# Side chains at a nanobody interface with an ABM domain

The target is an ABM domain-containing protein from Bacillales: MIIIHAFLKVEPIHRNEFLEQAKKVTMPSQEEEGNISYQFFEDPEQPNEFVFIEKWKDQAAITYHEQTSHFKTFVSNVPGLLREPLHVELFEAAARQ

The starting nanobody is: EVQLVESGGGVVQPGGSLRLSCAASGFTGTVFFSYWYRQAAGIERELIASIRFYGPTEYADSVKGRFTISRDNSENTMYLQMNSLRAEDTGLYYCVKEYLFDDDSGELRDELHWGQGTLVTVSS

This is the structural model for those sequences.
Amino acid sequence: MIIIHAFLKVEPIHRNEFLEQAKKVTMPSQEEEGNISYQFFEDPEQPNEFVFIEKWKDQAAITYHEQTSHFKTFVSNVPGLLREPLHVELFEAAARQ
Amino acid sequence: EVQLVESGGGVVQPGGSLRLSCAASGFTGTVFFSYWYRQAAGIERELIASIRFYGPTEYADSVKGRFTISRDNSENTMYLQMNSLRAEDTGLYYCVKEYLFDDDSGELRDELHWGQGTLVTVSS
Repeated sequence: MIIIHAFLKVEPIHRNEFLEQAKKVTMPSQEEEGNISYQFFEDPEQPNEFVFIEKWKDQAAITYHEQTSHFKTFVSNVPGLLREPLHVELFEAAARQ
Repeated sequence: EVQLVESGGGVVQPGGSLRLSCAASGFTGTVFFSYWYRQAAGIERELIASIRFYGPTEYADSVKGRFTISRDNSENTMYLQMNSLRAEDTGLYYCVKEYLFDDDSGELRDELHWGQGTLVTVSS
């Protein structure tokens, strides 16, 4: 299982457009066969700072996701809405026994 | 217009090292994937290293453990660190970037852009 954290700091003037793009990418990503979970959250103490928390079965699932139209639409539209480049963390994870 | 310029090629002895650079200018979209290809005489271009939007990096078996692709996002520059070079690594090395952009109709388009190449010669 692979876990992704994508951190986004959104310009306040672009908040509504970002939320639209984030919602638009979420449901199609959740419908991918290789997706375990896909959600985004906002920091309650840092307005307009968001994280996507994603769980994928394996690297093949992430490779497939990167080729989808909903992912490409997000990657094309969202960087211009941010105060700084997005930051991504990846973790290899195994279920606790 | 996107332009990609490779540098850092040259002549090196077997076992030596080189660091290639790829500087990009003229962005009108989002960089999606970045690649290094190489072409030896009489052979088709070979994909040797890539950086995905999420990372991780990927490598061809022929270079794994010897080459490292990296990126400096603040300078829009990509690198290929080549260690333990062998005669079979001789060839023309290309920087390639895949861009995503919206056209006037609102449709998302993919474009691949290639640099001119930088020559690497490994000889004793």

The site is largely helical, running from target Q59 to P79, with strand residues I4, E54, V88 and L90 and loop residue L86 alongside. Both chains are numbered sequentially, without an antibody scheme. Every structure and outcome here is a computed prediction, untested at the bench. Each design is made from the template, meaning the best design so far.

## The CDR2 and CDR3 loops

The first design, Y54S/F101A, removes an aromatic ring from each of the binder's CDR2 and CDR3. The starting nanobody has no reliable placement on the target, so neither ring has contacts to describe. This variant is predicted to bind less tightly than the template. Its placement is also uncertain, and either edit could be responsible.

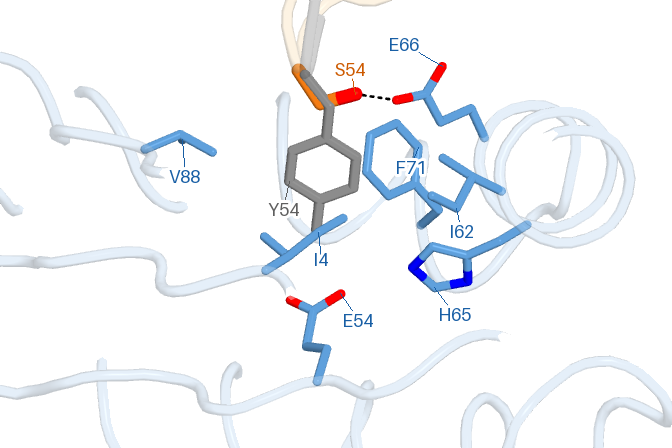
Y54S near target I4, E54, I62 and F71, with the old side chain gray, the new one orange and target residues blue. These views use one predicted model apiece and draw its polar contacts as dashes; some don't hold up in repeat predictions, and the text doesn't count them.

F53I exchanges another CDR2 ring, likewise without assigned partners, for a branched aliphatic side chain. Predicted binding is impaired. With no settled pose on either side, contacts cannot tell us why.

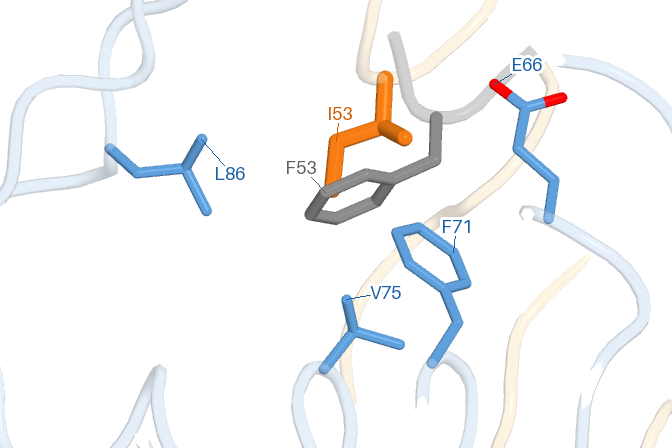
F53I beside target E66, F71, V75 and L86.

D102F replaces a CDR3 aspartate, whose surroundings are also undefined, with phenylalanine. The edit makes the nanobody bind better in the model. A defined pose appears, with the ring against target S76 and N77; plausibly a ring is cheaper to bury there than a carboxylate. This design becomes the template.

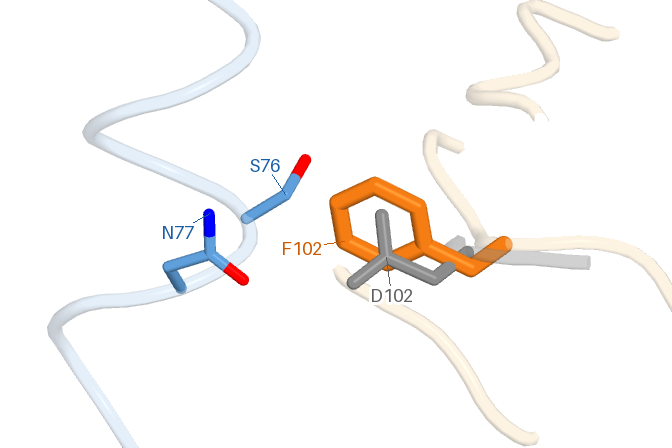
D102F beside target S76 and N77.

## CDR1 and CDR2 along the helical face

F32L/F53S changes two binder rings: F32 in CDR1 rests on target E66, F71, K72 and V75, and F53 on target F71, V75 and L86. Relative to the template, the pair lowers predicted affinity. The pose becomes uncertain again, perhaps because less of this hydrophobic patch is covered, though the edits cannot be separated.

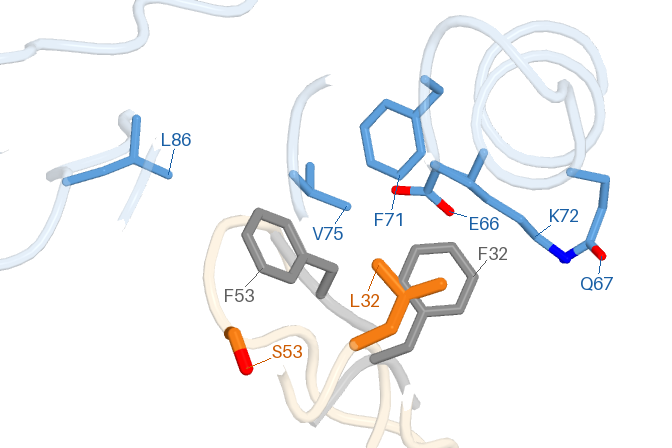
F32L/F53S around target E66, F71, K72, V75 and L86.

F33E puts an acid in place of a CDR1 ring that leans on target E66. The variant is expected to bind less tightly than the template. It cannot be placed reliably, and repulsion between the two glutamates is a reasonable guess at the cause.

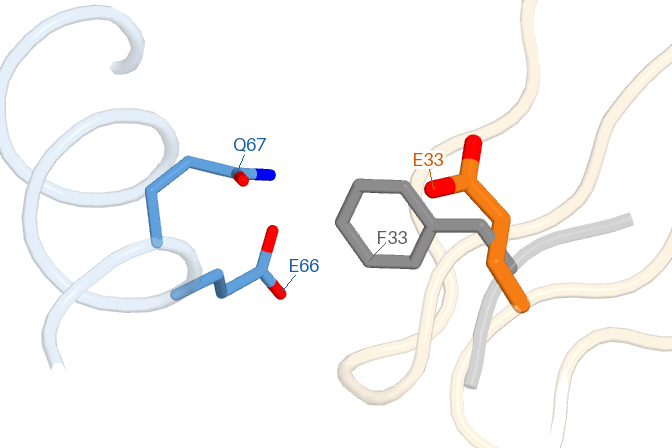
F33E next to target E66 and Q67.

P56L replaces a CDR2 proline that only grazes target L90. Predicted binding is greatly improved, and the edit is carried forward. The leucine lies against target Q59, I62 and L90, while binder Y54 gains a hydrogen bond to target H65. The benefit could come from added packing or from freeing the backbone of proline's constraint.

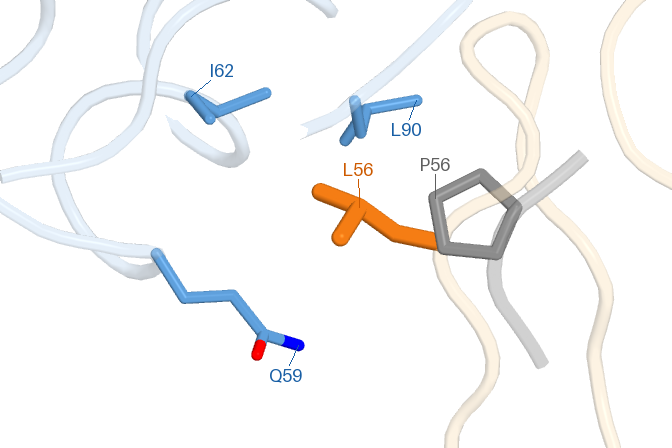
P56L among target Q59, I62 and L90.

F53V shrinks the binder residue that covers target F71, V75 and L86 and hydrogen-bonds through its backbone to target E66. This makes modelled binding far worse. Valine still meets F71 and V75 but loses L86 and the backbone bond. Binder T30 loses its hydrogen bond to the target V75 backbone, and binder Y54 parts from target E54 and I62. The ring seems to seat its neighbours as well as itself, consistent with the isoleucine result.

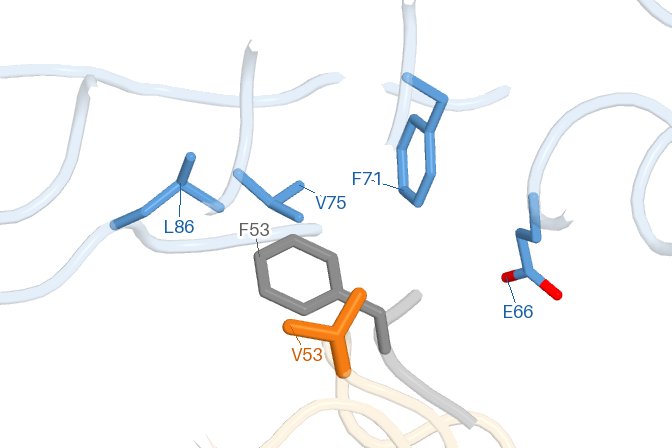
F53V facing target E66, F71, V75 and L86.

## Around target K72 and E66

L108Y enlarges a CDR3 leucine that touches target K72. Predicted affinity stays near that of the template, which is retained. Tyrosine reaches target S69, K72 and T73, and binder L100 picks up target S76, but broader contact here apparently adds little.

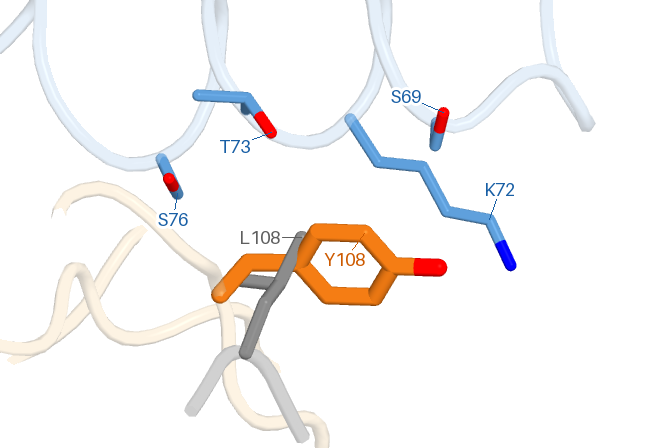
L108Y near target S69, K72, T73 and S76.

R52S/Y54I alters two CDR2 residues. Binder R52 touches target T63 and E66, hydrogen-bonding to T63. Binder Y54 sits among target I4, E54, I62, H65, E66, F71 and V88, with hydrogen bonds to E54 and H65 and a backbone bond to E66. The variant is predicted to bind more tightly and becomes the template.

Serine now hydrogen-bonds to target E66, and the backbone of binder T57 to target Q59. Isoleucine keeps target I62, E66, F71 and the backbone bond. The new bonds may reflect a better-seated loop, but neither edit can take the credit alone.

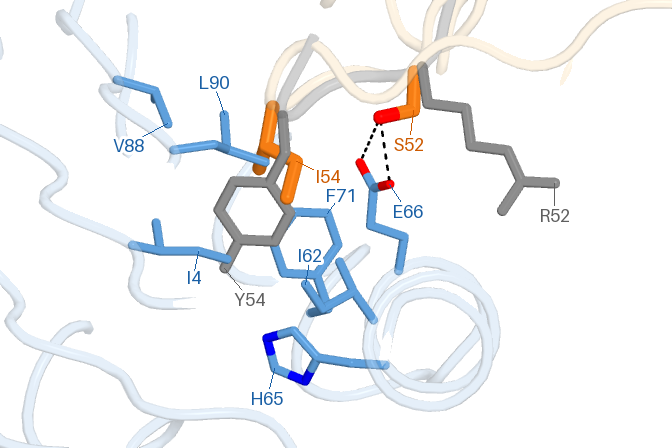
R52S/Y54I with target I4, I62, H65, E66, F71 and V88.

L100V shortens another CDR3 leucine lying on target K72. Computed binding is impaired. Valine touches target K72 and V75, binder F102 gains target T73, and binder D110 forms a salt bridge with K72, so the contacts do not explain the loss.

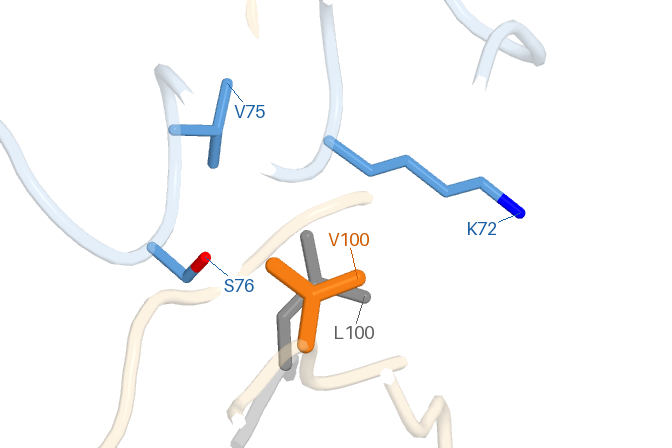
L100V beside target K72, V75 and S76.

T30Q/L108F changes a CDR1 threonine that touches target V75 and bonds to its backbone, together with binder L108 on target K72. The pair makes little difference to predicted binding and is not kept. Glutamine gives up the hydrogen bond while touching target V75 and P79, and phenylalanine meets target K72 and S76. Binder I54 loses target F71, while binder L100 gains target V75 and binder D110 pairs with K72. Gains and losses may simply cancel.

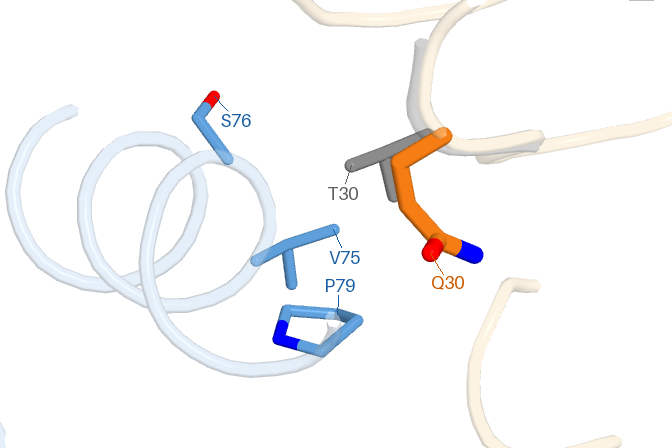
T30Q beside target V75, S76 and P79.

F32I/I54Y removes the CDR1 ring on target F71, K72 and V75, and restores tyrosine where binder I54 meets target I62, E66 and F71. Against the template, the pair raises predicted affinity, and both edits are carried forward. Binder I32 keeps F71 and K72, while the tyrosine regains target I4, V88 and the hydrogen bond to target E54. Binder E98 and D110 form salt bridges with target K72, and binder F33 reaches target Q67. Tyrosine's longer reach toward the strands may help, but its contribution is not isolated.

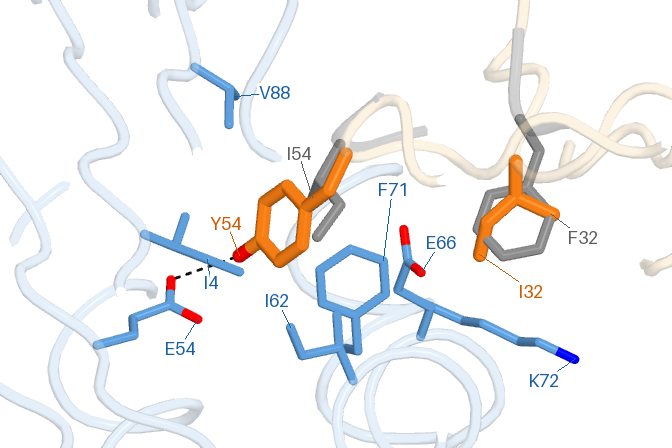
F32I/I54Y with target I4, E54, F71, K72 and V88.

L100Y/L108R replaces both CDR3 leucines that rest on target K72. The pair makes the nanobody bind far worse in the model. Tyrosine stays on K72, whereas arginine leaves it and hydrogen-bonds to target T73. A positive charge near the lysine may be unfavourable, or binder position 100 may need leucine's shape, as valine also suggested.

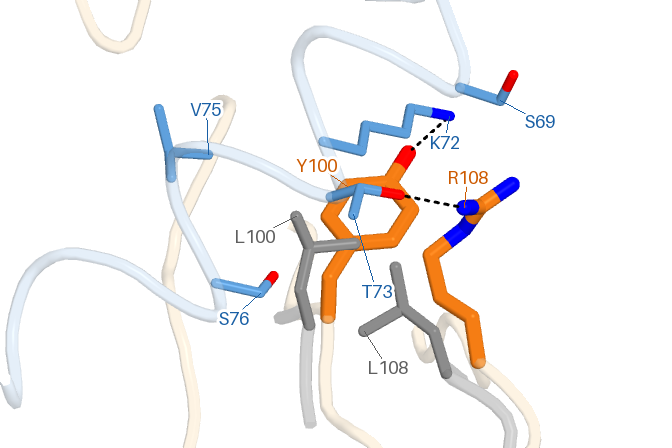
L100Y/L108R around target S69, K72, T73, V75 and S76.

## From target Q67 toward the strands

F33K substitutes lysine for the CDR1 ring spanning target T63, E66 and Q67. This variant is predicted to bind about as tightly as the template, which stands. Lysine finds no lasting partner, binder I32 loses target F71, and binder Y54 gains target H65. The ring thus looks dispensable, which suggests that charge was the trouble with glutamate, albeit on an earlier template.

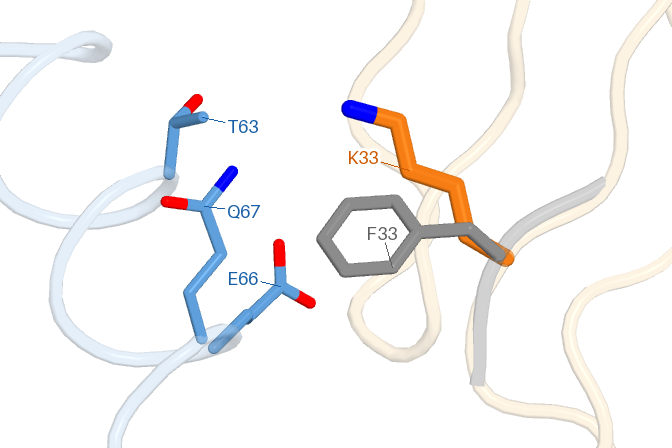
F33K next to target T63, E66 and Q67.

L56H puts histidine in place of the CDR2 leucine on target Q59, I62 and L90. Predicted binding is essentially unchanged, and leucine stays. Histidine keeps only Q59, binder I32 loses target F71 and K72, and binder Y54 loses its bond to target E54, while binder F53 gains packing on target E66. Since histidine does as well with less contact, the large gain from P56L may owe more to removing proline than to leucine itself.

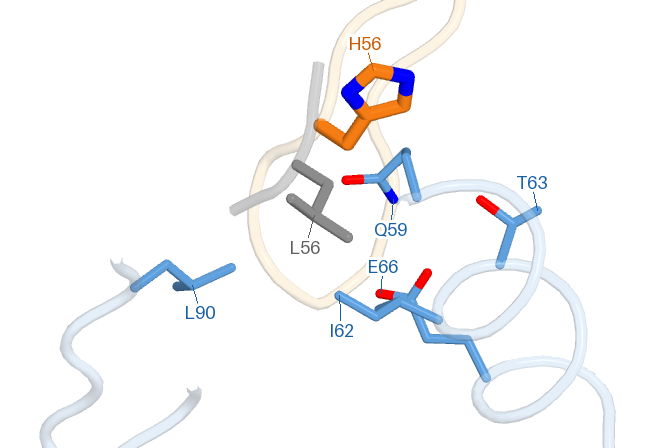
L56H among target Q59, I62, E66 and L90.

Y54R replaces the binder tyrosine that lies against target I4, I62, E66, F71 and V88 and hydrogen-bonds to target E54. Compared with the template, the edit lowers predicted affinity. Arginine forms salt bridges with target E54 and E66 but loses I62 and the backbone bond to E66, and binder I32 loses target K72. The salt bridges probably do not repay the cost of burying charge in a partly hydrophobic site.

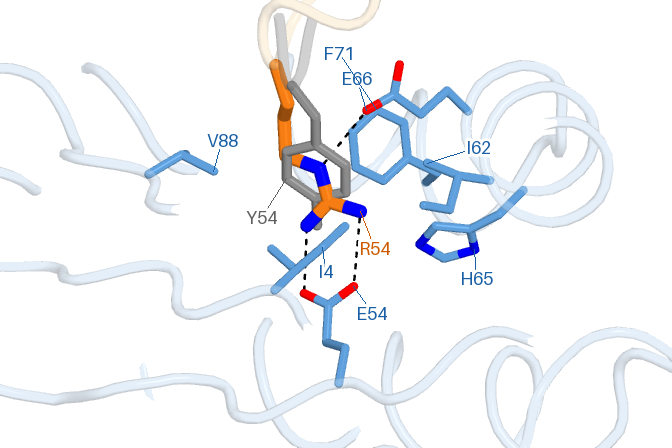
Y54R among target I4, E54, I62, E66, F71 and V88.

## The whole interface

The best design overall is F32I/R52S/P56L/D102F, predicted to bind far better than the start and modelled with a well-defined interface: EVQLVESGGGVVQPGGSLRLSCAASGFTGTVIFSYWYRQAAGIERELIASISFYGLTEYADSVKGRFTISRDNSENTMYLQMNSLRAEDTGLYYCVKEYLFFDDSGELRDELHWGQGTLVTVSS

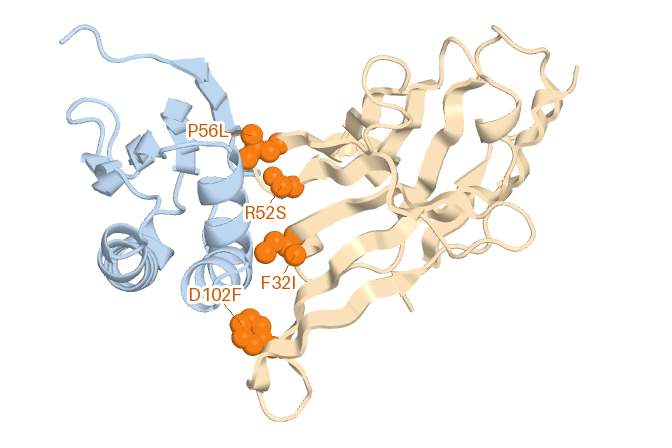
The final complex, with the target pale blue, the binder pale orange and side chains that differ from the start as orange spheres.

The predictions favor an interface centred on the binder's CDR2. Position 53 wants phenylalanine over target F71, V75 and L86. Position 54 suits a sizeable uncharged residue: isoleucine is accommodated, and tyrosine also reaches the target's strands. The backbone at both positions bonds to target E66, as does serine at binder position 52, although that serine was never assessed alone. Binder position 56 accepts leucine or histidine.

In CDR3, the predictions favor phenylalanine over aspartate at 102, against target S76 and N77, and leucine at 100, against target K72. Binder E98 and D110 pair with that lysine, though neither was varied. Binder position 108 tolerates aromatic rings, and in CDR1, position 32 works with phenylalanine or isoleucine and 33 with phenylalanine or lysine.

On the binder, the models argue against smaller side chains at 53, proline at 56, glutamate at 33, arginine at 54, valine at 100 and the L100Y/L108R pair. Extra contacts, even salt bridges, do not by themselves mean tighter predicted binding to this target.